The target is HypA, a nickel metallochaperone of hydrogenase maturation, from Chloroflexota; the sequence used may be a single domain. The binder is a 126-residue nanobody, numbered sequentially rather than by an antibody scheme.

Target sequence: MLDGNAIAGILYDLFSVEMTLAPVECAACGSISAVGRLLAFVESPGYVIRCPDCQGIIMRLAVTPGEIYLDVRGASYLCIPRKDQA

Starting nanobody: QVQLQESGGGLVQAGGSLTLSCAVSGLTSIINAVGWFRQAPGKEREFVAAIRWLGDRPYYTDSVKGRFTISRDNAKNTVFLQMNSLKPEDTAVYYCAAALKGETRSLMSESAYSYWGQGTQVTVSS

Predicted structure:
Amino acid sequence: MLDGNAIAGILYDLFSVEMTLAPVECAACGSISAVGRLLAFVESPGYVIRCPDCQGIIMRLAVTPGEIYLDVRGASYLCIPRKDQA
Amino acid sequence: QVQLQESGGGLVQAGGSLTLSCAVSGLTSIINAVGWFRQAPGKEREFVAAIRWLGDRPYYTDSVKGRFTISRDNAKNTVFLQMNSLKPEDTAVYYCAAALKGETRSLMSESAYSYWGQGTQVTVSS
């Protein structure tokens, strides 16, 4: 069983910031966890990401050559850190 | 200090409806969520529904989804539980509870809640 660090690279490709410390609220039970603490399950061509408290699906990812599909319907919100700017 | 007072319980026939109210008083600025739990005789207290104090996302246990609706009126510091299509297995003492700001545990867990009301009896007859 993997944790949310398994998808850190995919999330960096999507958002251009490090996401593993970002909080996420589970839409099923309201538990708040850092992305890196979520449960990750390989489901080719991507991952199913589950809440560590209730095991409800928080995110689904699929990676194809041309697209990344991100389903976040299981998260109450997705917190995305802002980049520093010069 | 936070105080919670339930009201609206009573006897209703199966298929009927009731609205429970939870009036919240005291230091309400420290509250993050209000939840409803219920305890039937001889059973452990179980989660029913919850809502964030300053948000609109409700949480429900599976057995009440589609029948119960939790809502909030912040002008009155009151949380409501609308219970429709009531069944005999909904018979229980219903408690409201408040979770404080900073709480990260599941809202479905009793351990997330620091303040509790005294409970109101709901009885559903067949």

The site comprises target strand residues Pro23, Glu25, Cys26 and Gly30 through Ala34, with loop residues Leu21, Ala27 through Cys29, Asp53, Ser76 and Tyr77. All structures are models, and all binding effects are predicted from them rather than measured. The starting nanobody, which cannot be reliably placed on the target, is the first running best.

## Round 1: N32G, T104M

N32G in CDR1 with T104M in CDR3 gives a predicted loss in affinity. One mutation removes an amide and the other lengthens a side chain, but neither design docks reliably, so no contacts explain the loss.

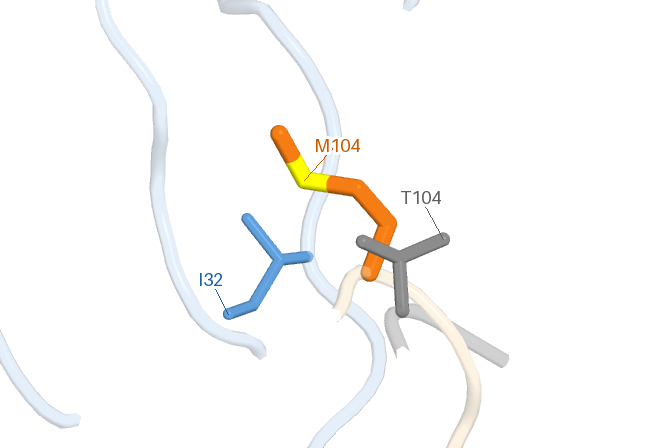
T104M near target Ile32, with the old side chain gray, the new one orange and target residues blue. Here and below, any dashes link polar atoms that lie close in one sampled model; the text counts only contacts that most of the models share.

## Round 2: R52K, R105G, S106R

Carrying R52K in CDR2 and R105G and S106R in CDR3, the binder is predicted to bind less well than the running best. Positive charge shifts along CDR3, but the placement stays uncertain and the individual effects cannot be separated.

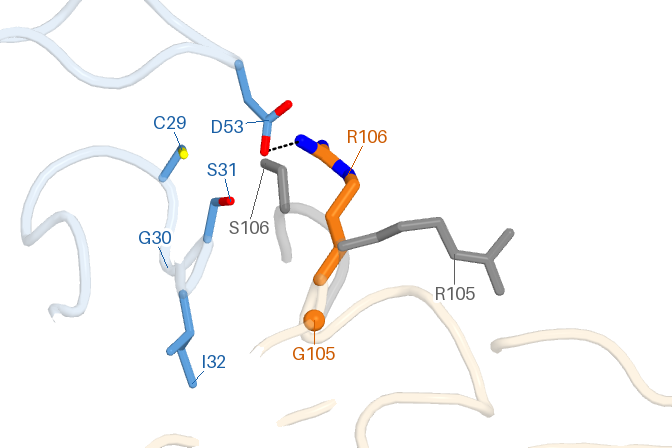
S106R and R105G with target Cys29, Gly30, Ser31, Ile32 and Asp53.

## Round 3: E103L

With E103L in CDR3, predicted binding moves downward. Exchanging an acid for an aliphatic side chain yields no dependable binding mode, leaving no contacts to interpret.

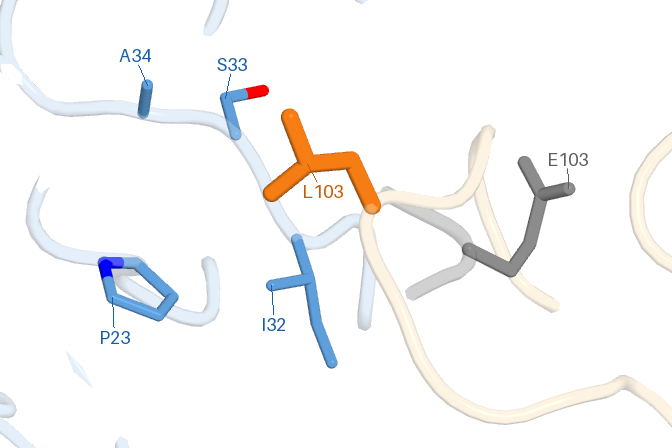
E103L with target Pro23, Ile32, Ser33 and Ala34, the old binder laid onto the new pose.

## Round 4: Y59L

The binder with Y59L in CDR2 is a weaker predicted hit than the running best. Leucine lacks tyrosine's ring and hydroxyl, though without a settled complex the cause is unclear. The starting sequence remains the running best.

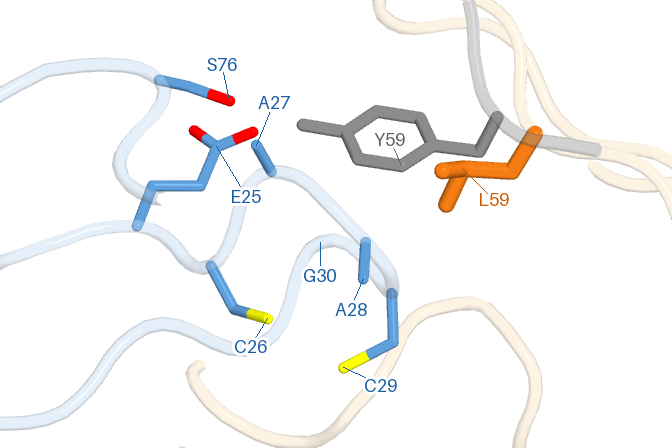
Y59L with target Glu25 through Gly30 and Ser76.

## Round 5: L107V

Variant L107V, in CDR3, shows a computed gain in affinity and becomes the running best. The nanobody now takes up a defined position, with Val107 hydrogen-bonding to target Cys29, backbone to backbone, and resting against target Gly30. Leucine could make the same bond, so it does not explain the gain.

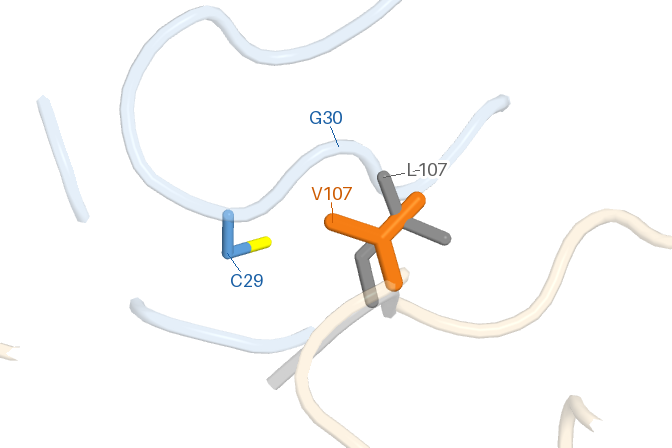
L107V with target Cys29 and Gly30.

## Round 6: T104G

T104G in CDR3 is expected to cost a great deal of affinity. Binder Thr104 lies against target Ile32 and shares a main-chain hydrogen bond with it, whereas the glycine variant cannot be placed reliably. Threonine's compact, branched side chain may both supply packing and hold the backbone in shape.

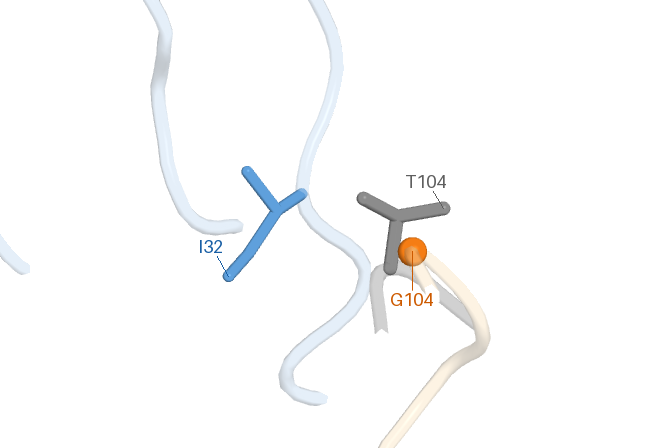
T104G with target Ile32, the variant laid onto the earlier design's pose.

## Round 7: G55F, E103Y, M108K

Carrying G55F in CDR2 and E103Y and M108K in CDR3, the binder is greatly improved in predicted binding and becomes the running best. Binder Glu103 only grazes target Ile32, whereas Tyr103 covers target Pro23, Ile32, Ser33 and Ala34 and hydrogen-bonds to the Leu21 backbone. A hydroxyl-tipped ring plausibly suits this largely nonpolar patch. Phe55 reaches target Tyr77, where glycine makes no steady contact, while Lys108 merely brushes target Ala28 and Cys29, giving up methionine's packing against Cys29.

Elsewhere, binder Arg52 trades its salt bridge with target Glu25 for contact with Ile32. The binder's Ser106 gains a backbone hydrogen bond to target Asp53, and its Tyr59 leaves target Ala27. This round alone cannot apportion the credit.

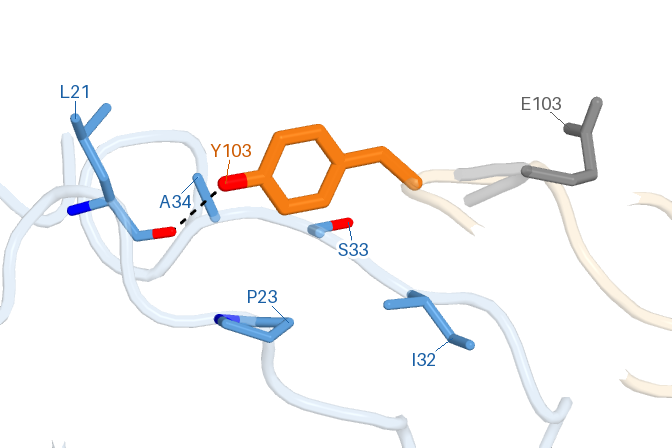
E103Y with target Leu21, Pro23, Ile32, Ser33 and Ala34, the old binder laid onto the new pose.

## Round 8: F55V

F55V in CDR2 sends predicted binding downward. Valine still meets target Tyr77, so the contacts offer no clear cause, although it may fit that ring less well than phenylalanine does.

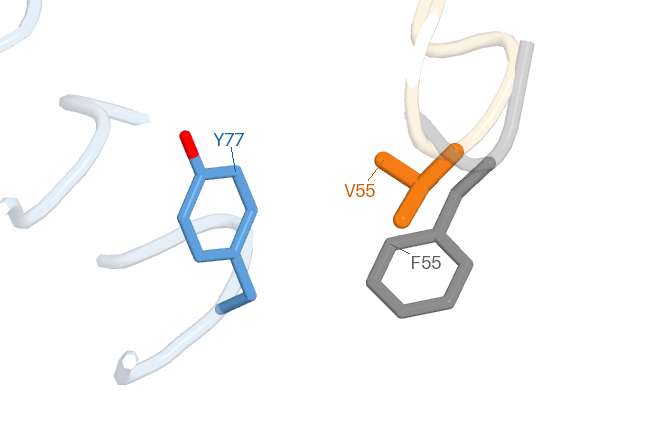
F55V with target Tyr77.

## Round 9: F55W

The binder with F55W is a weaker predicted hit than the running best. Tryptophan also meets target Tyr77. Binder Arg52 regains its salt bridge with target Glu25, but binder Arg57 loses its packing against target Ala27. With smaller and larger replacements both disfavored, phenylalanine's size appears the better fit.

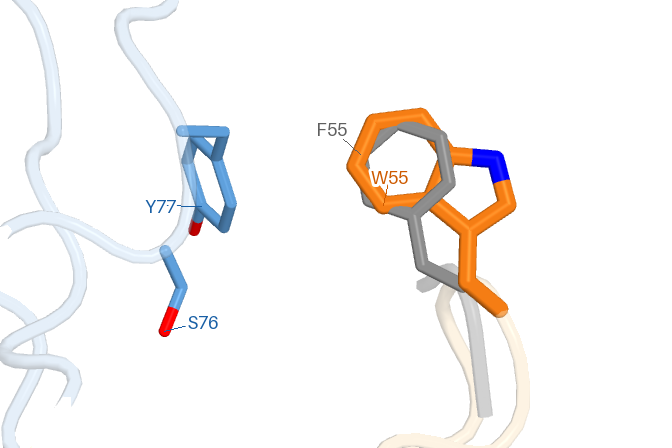
F55W with target Ser76 and Tyr77.

## Round 10: Y59R

Variant Y59R, in CDR2, shows a large computed loss in affinity. Binder Tyr59 hydrogen-bonds to target Glu25, Ser76 and the Cys26 backbone while lying along Ala28, Cys29 and Gly30. With arginine, the complex is no longer well defined. A flexible, charged chain probably cannot replace a ring that packs while holding a hydroxyl among polar partners.

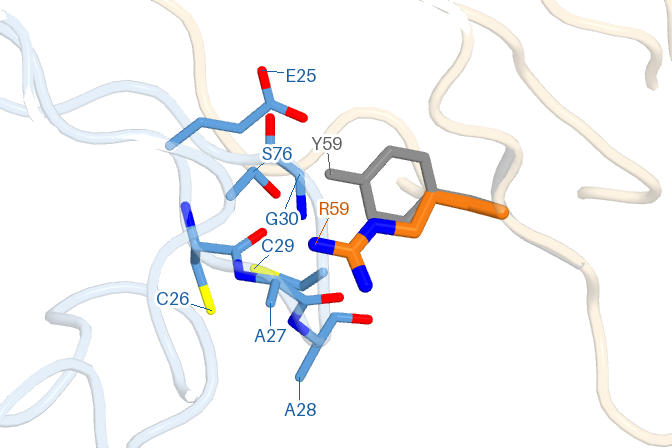
Y59R with target Glu25 through Gly30 and Ser76, the variant laid onto the earlier design's pose.

## Round 11: L54Q, G102L, V107A

L54Q in CDR2 with G102L and V107A in CDR3 is expected to weaken binding sharply. In the running best, Leu54 touches target Tyr77, Gly102 skims target Ile32, and Val107 engages target Cys29 and Gly30. The variant has no dependable placement. Added polarity at 54, added bulk at 102 or lost bulk at 107 could each contribute.

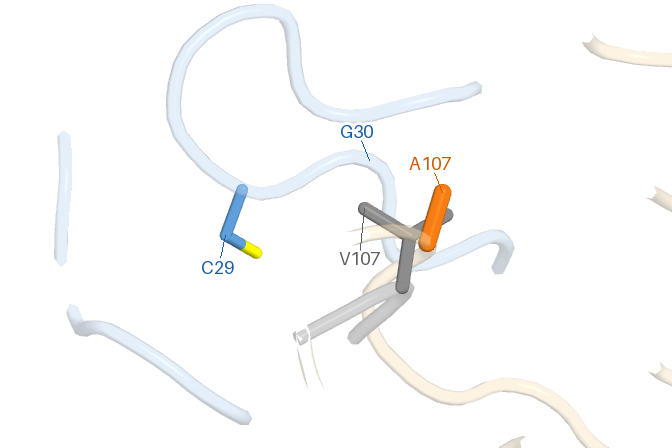
V107A with target Cys29 and Gly30.

## Round 12: R57V, Y59W, R105Y

Carrying R57V and Y59W in CDR2 and R105Y in CDR3, the binder is severely impaired in predicted binding, and its position becomes uncertain. Valine cannot reproduce the side-chain hydrogen bonds from Arg57 to target Ser76 and the Ala27 backbone, and tryptophan lacks the Tyr59 hydroxyl. Binder Arg105 has only glancing contact with target Gly30, Ser31 and Asp53, so the CDR2 mutations seem likelier causes, though neither is isolated.

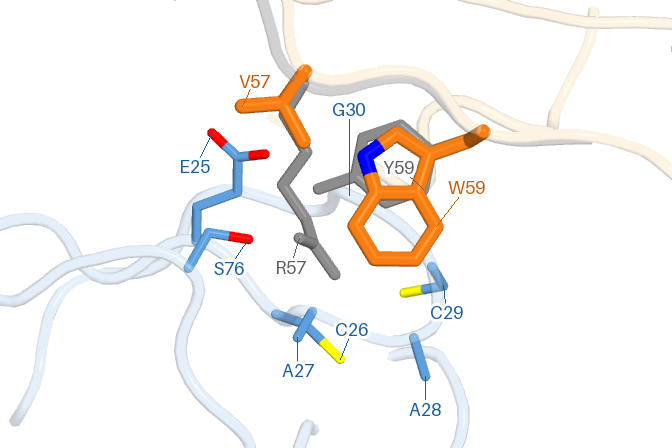
Y59W and R57V with target Glu25 through Gly30 and Ser76, the variant laid onto the earlier design's pose.

## Round 13: Y103S

With Y103S in CDR3, predicted binding moves steeply downward. Serine only brushes target Ile32, forfeiting the ring's broad contact and the bond to target Leu21. Binder Arg52, Phe55 and Ser106 also lose their round 7 gains. A restored Arg52 salt bridge with target Glu25 and a Lys108 hydrogen bond to the target Ala28 backbone do not compensate. This single mutation isolates Tyr103 as important and suggests that a hydroxyl needs the ring's reach.

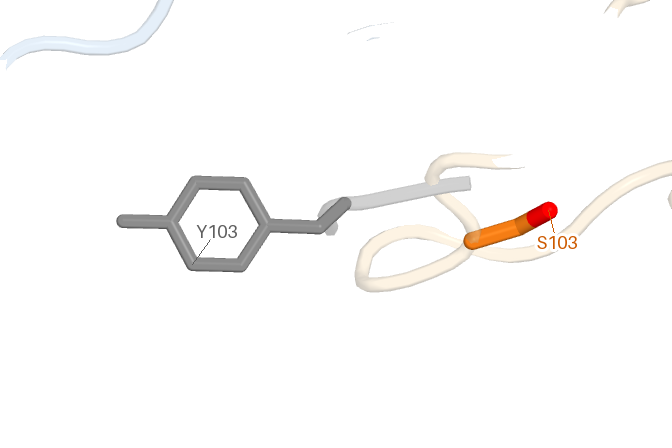
Y103S, the old binder laid onto the new pose, with no target residue close enough to be drawn.

## Round 14: F55L, G102Y, S106M

The binder with F55L in CDR2 and G102Y and S106M in CDR3 is a far weaker predicted hit, and it does not dock reliably. In the running best, Ser106 nestles against target Cys29, hydrogen-bonding to that residue's backbone and, through its own backbone, to target Asp53. Methionine may suit this polar spot poorly. Losing the Phe55 ring beside target Tyr77, or crowding target Ile32 from position 102, could also be responsible.

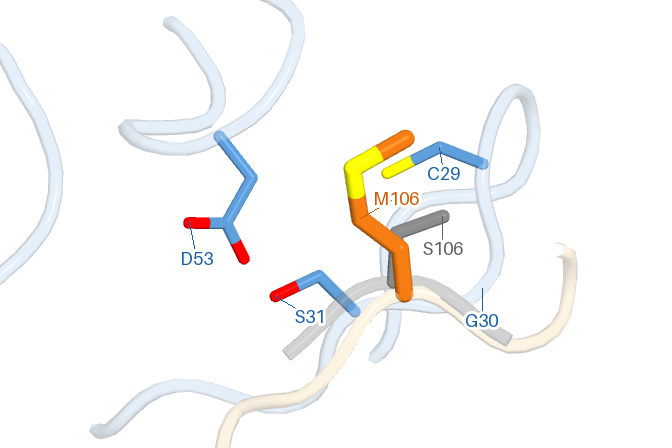
S106M with target Cys29, Gly30, Ser31 and Asp53.

## Round 15: R57K, V107L

The variant with R57K in CDR2 and V107L in CDR3 shows a computed gain in affinity and becomes the running best. Lys57 lies against target Ala27 and Ser76 without arginine's hydrogen bonds. Leu107, the original residue, keeps valine's contacts with target Cys29 and Gly30, so valine is not needed in this background.

Binder Arg52 recovers its salt bridge with target Glu25, and binder Lys108 bonds to the target Ala28 backbone, while Phe55 leaves target Tyr77. The added polar contacts may help, but neither mutation can be credited alone.

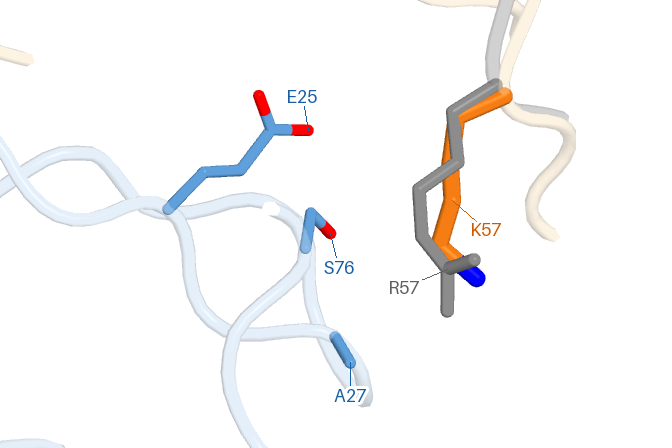
R57K with target Glu25, Ala27 and Ser76.

## Round 16: R52Q, Y103L

R52Q in CDR2 with Y103L in CDR3 is expected to reduce affinity greatly. Gln52 hydrogen-bonds to target Glu25 but loses arginine's salt bridge, its bond to the target Gly30 backbone and its contact with Ile32. Leu103 retains target Ile32 and Ser33 but misses Leu21, Pro23 and Ala34. Both shorter side chains engage less of the target, which probably outweighs the return of binder Phe55 to target Tyr77.

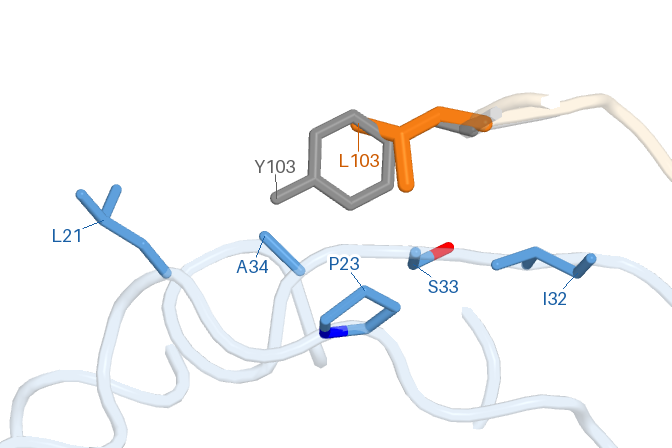
Y103L with target Leu21, Pro23, Ile32, Ser33 and Ala34.

## Round 17: L54I, Y103S

Carrying L54I in CDR2 and Y103S in CDR3, the binder is greatly impaired in predicted binding. Ile54 preserves the contact with target Tyr77, while Ser103 again only skims target Ile32. Binder Arg52 loses target Ile32, and binder Ser106 loses its bond to target Asp53. The resemblance to round 13 points to Y103S as the main cause.

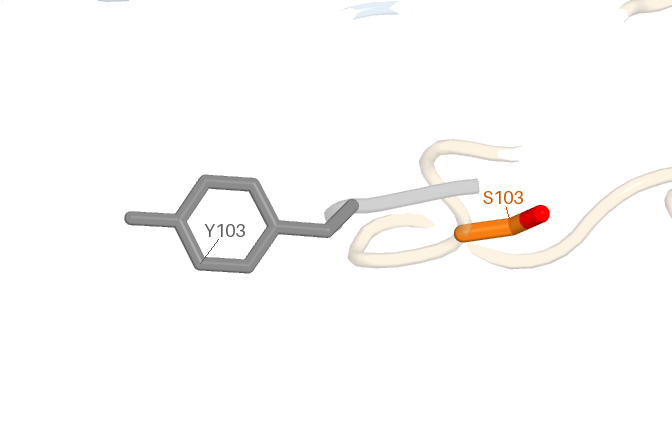
Y103S, the old binder laid onto the new pose, with no target residue near enough to show.

## Round 18: R52H, T104W

R52H in CDR2 with T104W in CDR3 sends predicted binding sharply downward and leaves the complex poorly defined. Histidine is shorter than arginine and mostly neutral, so it is unlikely to span target Glu25, Gly30 and Ile32. Tryptophan may crowd the close backbone pairing of Thr104 with target Ile32. Either could account for the loss.

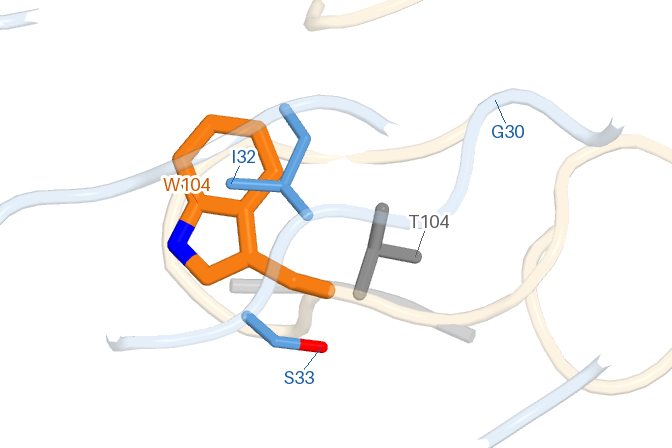
T104W with target Gly30, Ile32 and Ser33, the variant laid onto the earlier design's pose.

## Final design

The best design overall comes from round 15 and differs from the start by G55F, R57K, E103Y and M108K. It is predicted to bind far better than the start, with moderate confidence in the modelled interface.

Final sequence: QVQLQESGGGLVQAGGSLTLSCAVSGLTSIINAVGWFRQAPGKEREFVAAIRWLFDKPYYTDSVKGRFTISRDNAKNTVFLQMNSLKPEDTAVYYCAAALKGYTRSLKSESAYSYWGQGTQVTVSS

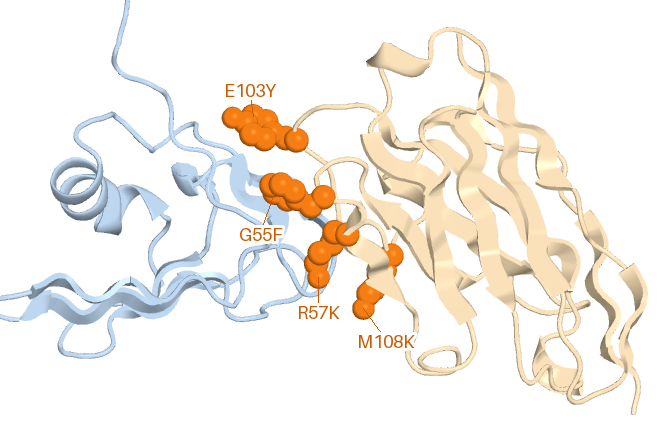
The whole final complex, with the target pale blue, the binder pale orange and side chains that differ from the start as orange spheres.

The predictions favor an interface built on two binder tyrosines. Tyr103 covers the target patch formed by Pro23 and Ile32 through Ala34 and bonds to the Leu21 backbone. Tyr59 combines packing along target Ala28 through Gly30 with hydrogen bonds to Glu25, Cys26 and Ser76. Binder Thr104 and a leucine or valine at 107 pair their backbones with target Ile32 and Cys29.

On less direct evidence, the predictions favor a long cationic Arg52 facing target Glu25, a small polar Ser106 by target Cys29 and Asp53, and a nonpolar residue at 54 against target Tyr77. Lysines at 57 and 108 are accommodated beside target Ala27 and Ala28. Phenylalanine is preferred to valine or tryptophan at 55, although its contact with target Tyr77 is absent from the final model.

The predictions argue most clearly against replacing either tyrosine or reducing Thr104 to glycine. Shorter side chains at 52 and bulky ones at 102, 104 or 106 also look unfavorable, though these appear only alongside other mutations.